Scientist: A tyrosine on a helix, with a histidine and an arginine about a turn away, marks this site on BolA from the Candida/Lodderomyces clade.

The target sequence is MFRRCIKSMSTSVSTKGPIETSIANKLTTNFKPTFLEVRNDSHKHAGHHGLRGATNTTESHFFVKMQSEAFNGLNLPSRHRLVYGALDDEFKNHGLHALQMKLKGTNETMN

Our first template, a 78-residue minibinder, is MRTEEELMEEIREQFFEMFDPEGARRFSYYVRSEEDVRAQLESLMEEMGLADEFDDPEEALDRYIETIWEEFQERKAQ

Colleague: All the structures and shifts in binding we discuss come from computation, not measurement.

Scientist: What does Glu35→Asp + Leu44→Phe do to the binder?

Colleague: Glu35 hydrogen-bonds to target His48 and Gly50, while Leu44 grazes target His80. Predicted binding is improved, and this becomes the template. Asp35 only brushes target His49, but Phe44 rests against target Leu76, Pro77 and His80. The ring plausibly fills that patch better, though neither substitution is tested alone.

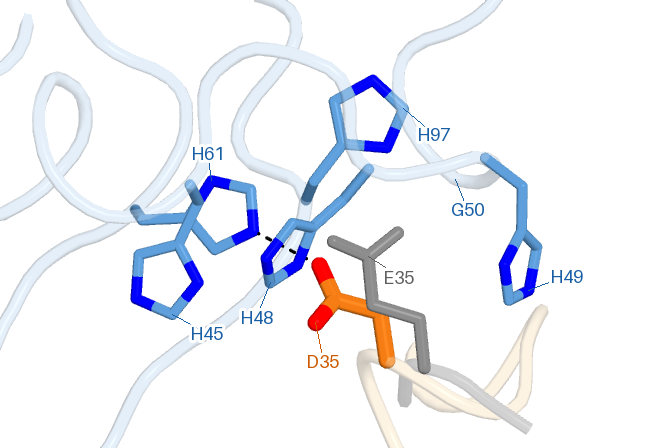
Glu35→Asp near target His48, His49 and Gly50, with the old side chain gray, the new orange and target residues blue. Only one of the repeated predictions is pictured each time, with dashes for its possible hydrogen bonds; the description keeps to bonds found in a majority of the models.

Scientist: And Phe27→Asn + Arg32→Ala?

Colleague: Phe27 lies against target Arg81, and Arg32 hydrogen-bonds to target Leu96's backbone. The pair is expected to hurt. Asn27 scarcely reaches Arg81 and Ala32 has no lasting contact, so both may be too small.

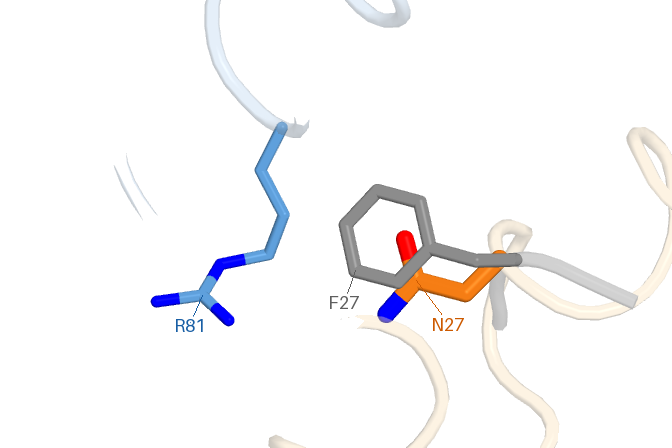
Phe27→Asn beside target Arg81.

Scientist: What about Met18→Ile + Asp35→Glu?

Colleague: Met18 touches target Pro77, His80 and Tyr84; Asp35 skims target His49. The predicted effect is negative. Ile18 adds target Arg81, but binder Glu17 loses its bond there and binder Arg26 brings a like charge close, possibly offsetting the gain.

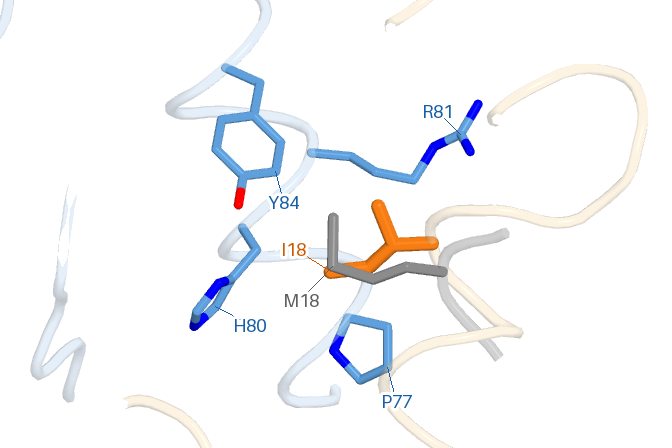
Met18→Ile among target Pro77, His80, Arg81 and Tyr84.

Scientist: How does Phe44→Tyr + Glu47→Asp fare?

Colleague: Phe44 covers target Leu76, Pro77 and His80. Glu47 lies along target Leu76 and Lys102, hydrogen-bonding to His80 and the Leu103 backbone. Predicted binding is sharply reduced. Both replacements touch only Leu76; aspartate is probably too short for those bonds, and tyrosine's hydroxyl may fit poorly.

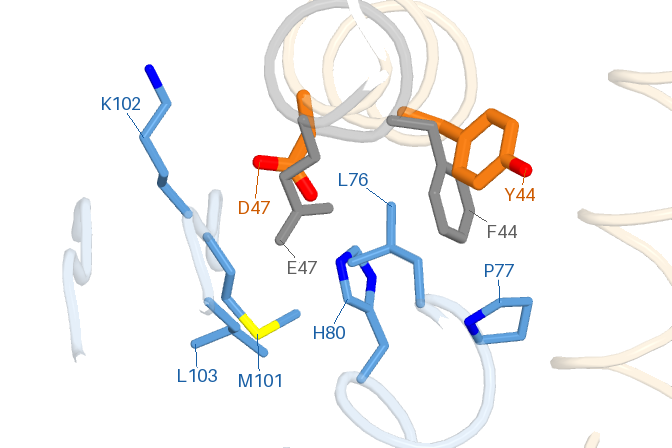
Phe44→Tyr + Glu47→Asp near target Leu76, His80 and Leu103.

Scientist: Tyr30→Phe + Glu47→Phe?

Colleague: Tyr30 touches target Tyr84 and Phe91 and hydrogen-bonds to Asp88, while Glu47 links target His80 and Leu103. This design is far less likely to bind, by the model. No reliable pose emerges, perhaps because neither new side chain can hydrogen-bond.

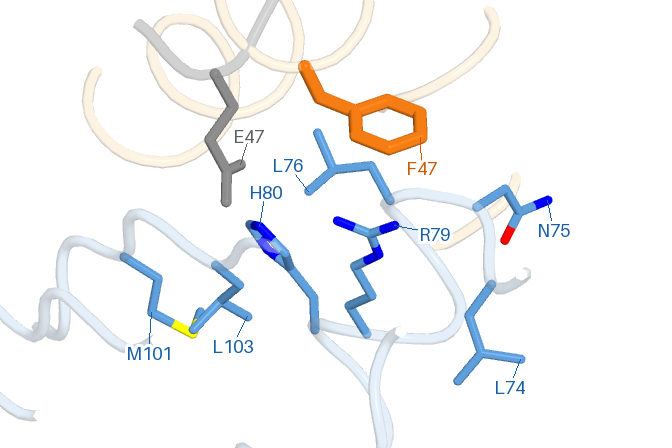
Glu47→Phe near target Leu76, His80 and Leu103.

Scientist: What about Tyr30→Val alone?

Colleague: That removes the ring touching target Tyr84, Asp88 and Phe91. It is expected to help, and joins the template. Val30 keeps the Tyr84 contact, binder Tyr29 engages target Tyr84 and Asp88, and binder Asp20 forms a salt bridge with target Arg81. A smaller residue may let its neighbors settle closer.

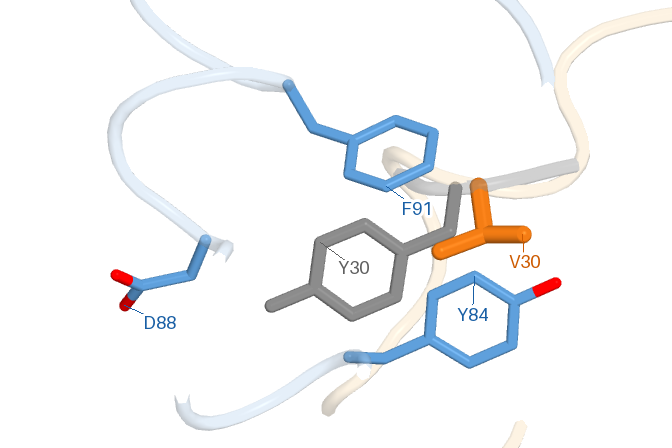
Tyr30→Val beside target Tyr84, Asp88 and Phe91.

Scientist: And Phe19→Ile + Glu47→Ile?

Colleague: Phe19 grazes target Arg81; Glu47 still bonds to target His80 and Leu103. The predicted effect is strongly negative. Ile19 has no stable contact, and Ile47 touches target Leu76 and Lys102 without hydrogen bonds, suggesting packing alone is insufficient there.

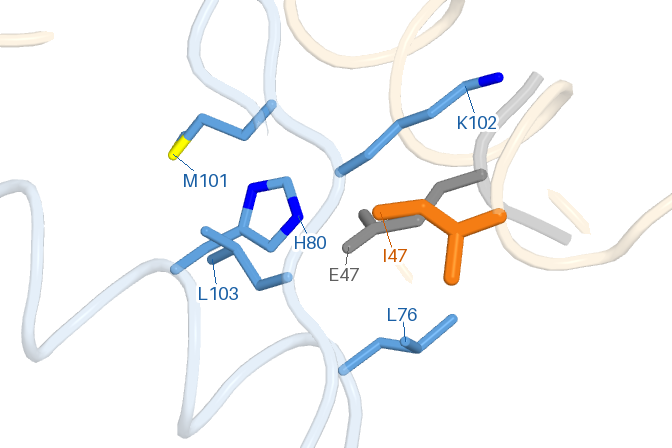
Glu47→Ile near target Leu76, His80 and Lys102.

Scientist: What happens with Arg32→Met?

Colleague: This loop arginine now only brushes target Phe91 and Lys92. Replacing it is predicted to destabilize the complex greatly. Met32 finds no steady partner, and binder Met18 and Tyr29 lose bonds to target Arg81 and Tyr84. Arginine's own light contacts don't explain so large an effect.

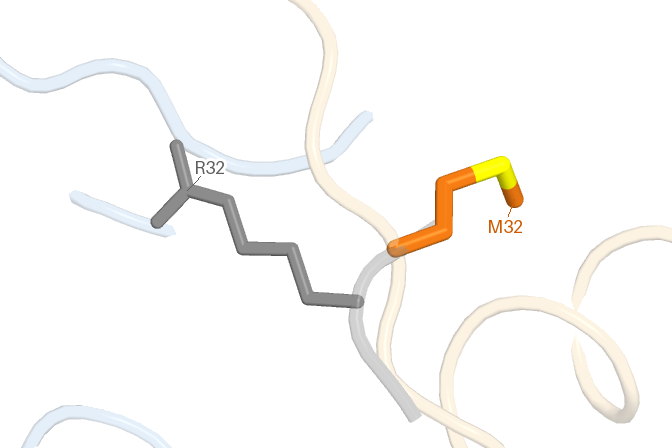
Arg32→Met, with the old binder laid onto the new pose and no target residue close enough to draw.

Scientist: Phe27→Met + Phe44→Leu?

Colleague: Phe27 rests on target Arg81 and Tyr84, and Phe44 on target Leu76 and His80. Predicted binding is greatly reduced. Met27 retains only Tyr84 and Leu44 only His80, so the broad rings probably span surface that these replacements cannot.

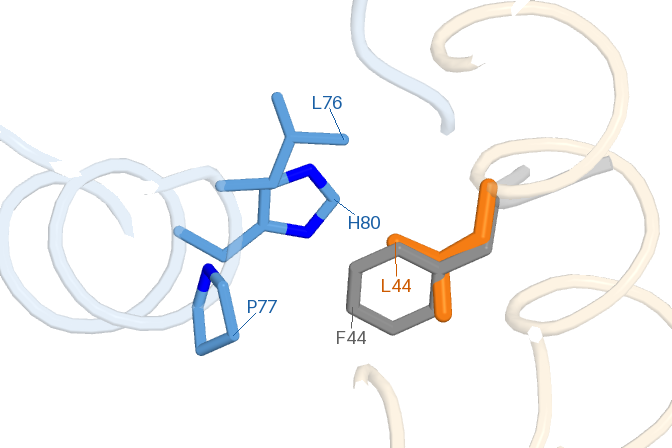
Phe44→Leu beside target Leu76, Pro77 and His80.

Scientist: How about Glu17→His + Met18→Trp?

Colleague: Glu17 touches target Pro77 and hydrogen-bonds to Asn75 and, through its backbone, Arg81. Met18 nestles among target Pro77, His80, Arg81 and Tyr84. These substitutions are expected to hurt considerably. His17 keeps only Pro77, and Trp18 loses His80 and its backbone bond to Arg81, perhaps through excess bulk.

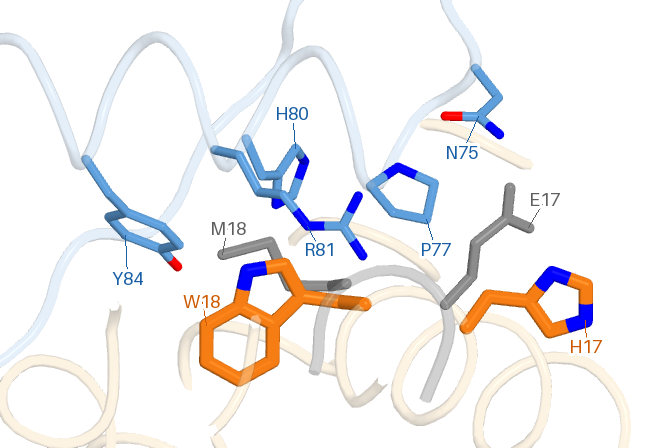
Glu17→His + Met18→Trp near target Asn75, Pro77, His80 and Arg81.

Scientist: And Phe27→Ser + Ser43→Ala?

Colleague: Phe27 covers target Arg81 and Tyr84; Ser43 hydrogen-bonds to the target strand at Gln100 and Met101. By the model, binding is much less likely. The binder's placement is uncertain, but losing both ring and hydroxyl could loosen its hold on helix and strand.

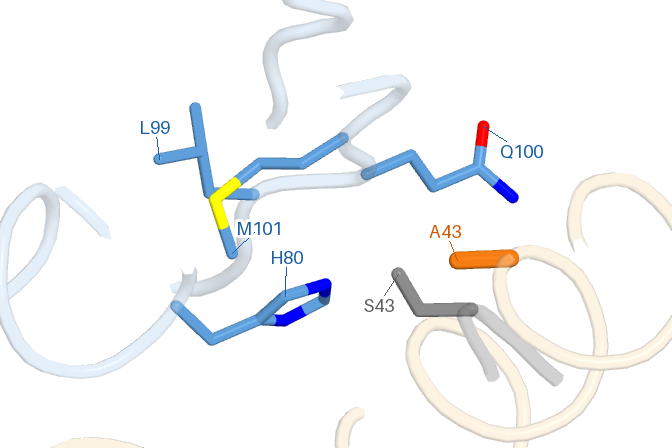
Ser43→Ala beside target Gln100 and Met101.

Scientist: What of Met18→Tyr + Glu47→Leu?

Colleague: Met18 sits against the target helix from Pro77 to Tyr84, and Glu47 bridges target His80 and Leu103. The predicted effect is strongly negative. With no dependable pose, crowding at binder position 18 and lost hydrogen bonds at 47 remain guesses.

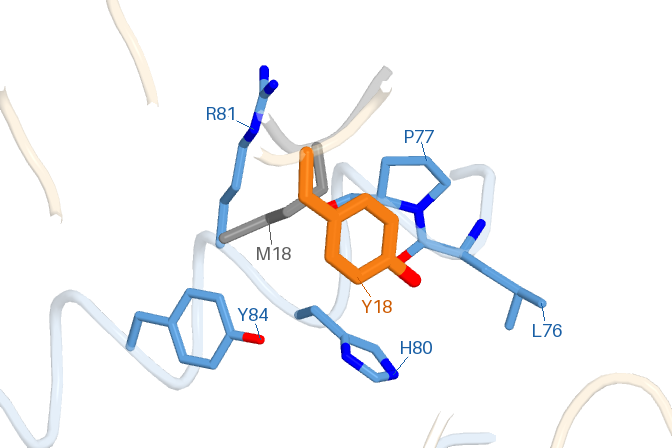
Met18→Tyr among target Pro77, His80, Arg81 and Tyr84.

Scientist: Tyr29→His + Phe44→Arg?

Colleague: Tyr29 bonds to target Tyr84's backbone and touches Asp88, Phe91 and Lys92; Phe44 meets target Leu76 and His80. The pair is predicted to destabilize the complex substantially. His29 bonds to Asp88 instead, while Arg44 bonds to His80 but leaves Leu76. New polar contacts apparently cannot replace the lost packing.

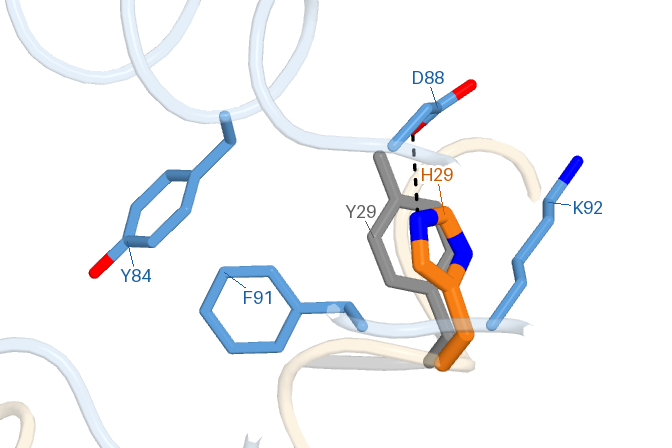
Tyr29→His near target Tyr84, Asp88, Phe91 and Lys92.

Scientist: How does Glu17→Pro + Phe44→Tyr do?

Colleague: Glu17 contacts target Asn75, Pro77 and Arg81, and Phe44 target Leu76 and His80. Predicted binding is severely reduced. No trustworthy arrangement appears. Proline may distort the binder's first helix, and tyrosine may again suit its patch poorly.

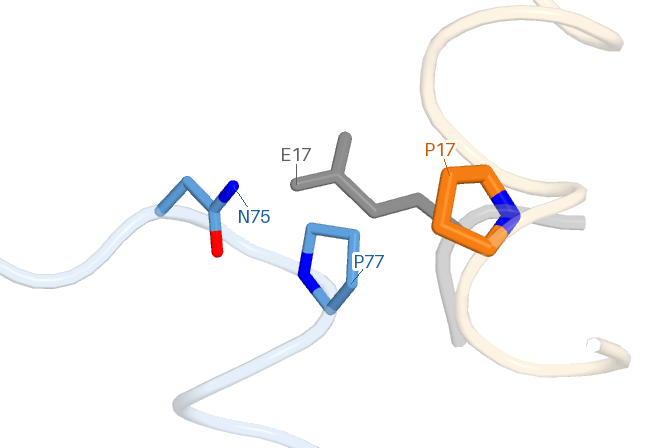
Glu17→Pro near target Asn75 and Pro77, with the variant laid onto the template's pose.

Scientist: And Glu17→Leu + Glu42→Arg?

Colleague: Glu17 hydrogen-bonds to target Asn75, while Glu42 hardly reaches target Gln100. This is expected to hurt a great deal. Leu17 keeps target Pro77 and Arg81 but loses Asn75, and Arg42 gains a bond to Gln100. The lost bond may matter, as may the shift toward positive charge near a basic surface.

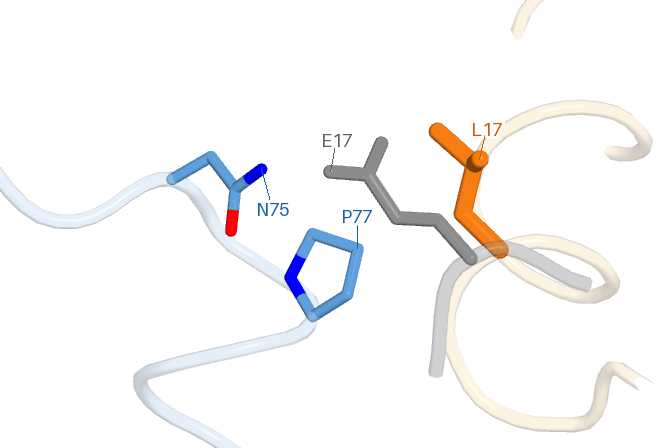
Glu17→Leu beside target Asn75 and Pro77.

Scientist: What about Met18→Leu + Ala39→Asp?

Colleague: Met18 touches target Pro77, His80, Arg81 and Tyr84; Ala39's backbone bonds to target Gln100. This design is more likely to bind, by the model, and becomes the template. Those contacts persist, Asp39 adds target Ala98, and binder Gln40 gains contacts with target His80 and Tyr84. Either substitution could be tightening the fit.

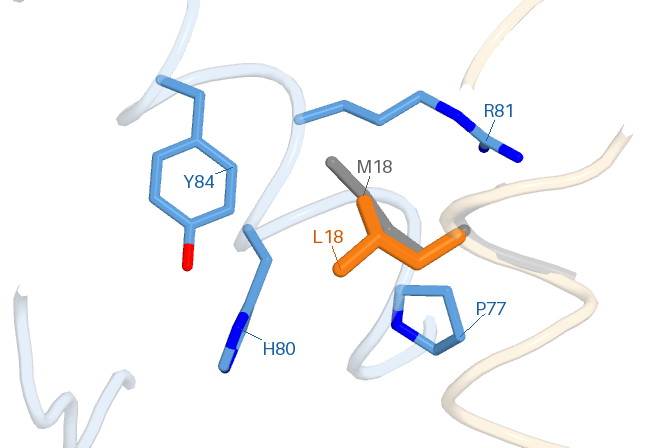
Met18→Leu among target Pro77, His80, Arg81 and Tyr84.

Scientist: What does Val30→Tyr do here?

Colleague: Val30 rests against target Tyr84 and Phe91. Predicted binding is reduced. Tyr30 keeps both and bonds to Tyr84's backbone, but binder Tyr29 trades packing on target Asp88 for a hydrogen bond. Valine again seems to accommodate its neighbor better.

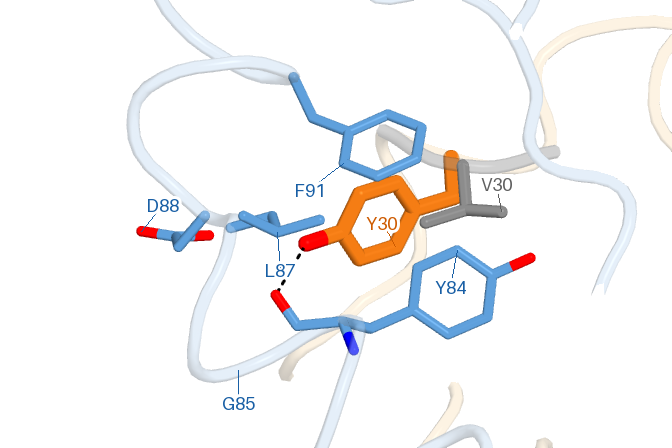
Val30→Tyr near target Tyr84, Asp88 and Phe91.

Scientist: And Val30→Tyr + Gly49→Asp?

Colleague: Val30 has those same partners, and Gly49, in a binder loop, has no steady one. The predicted effect is negative. Asp49 forms a salt bridge with target Lys102, but Tyr30 behaves as before, and the bridge apparently cannot compensate.

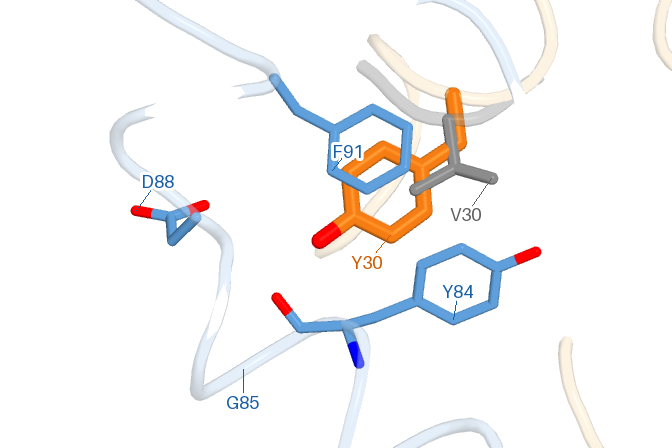
Val30→Tyr beside target Tyr84, Gly85, Asp88 and Phe91.

Scientist: Which design is best overall?

Colleague: The one carrying Met18→Leu + Tyr30→Val + Glu35→Asp + Ala39→Asp + Leu44→Phe. Its predicted binding is greatly improved over the start, with a confidently modelled interface.

Its sequence is MRTEEELMEEIREQFFELFDPEGARRFSYVVRSEDDVRDQLESFMEEMGLADEFDDPEEALDRYIETIWEEFQERKAQ

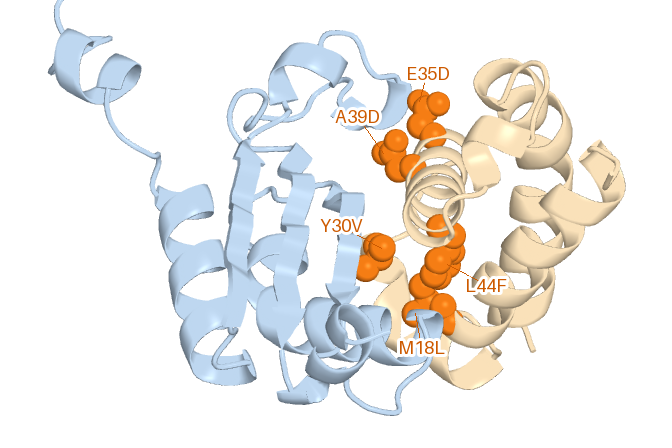
The final complex, with the target pale blue, the binder pale orange and side chains that differ from the start as orange spheres.

Scientist: So what does this target want from a binder?

Colleague: The predictions favor hydrophobic cover along the target helix from Leu76 to Phe91: binder Leu18, aromatic rings at 27, 29 and 44, and a compact Val30. Around that, they favor hydrogen bonds from binder Glu17 to target Asn75, Gln40 to target His80 and Tyr84, Ser43 to the target strand, and Glu47 to target His80 and Leu103.

They disfavor tyrosine at binder position 30 and methionine in place of Arg32, the only substitutions tested singly. Paired designs also argue against large rings at 18, replacing Phe27 or Phe44, and giving up glutamate at 17 or 47.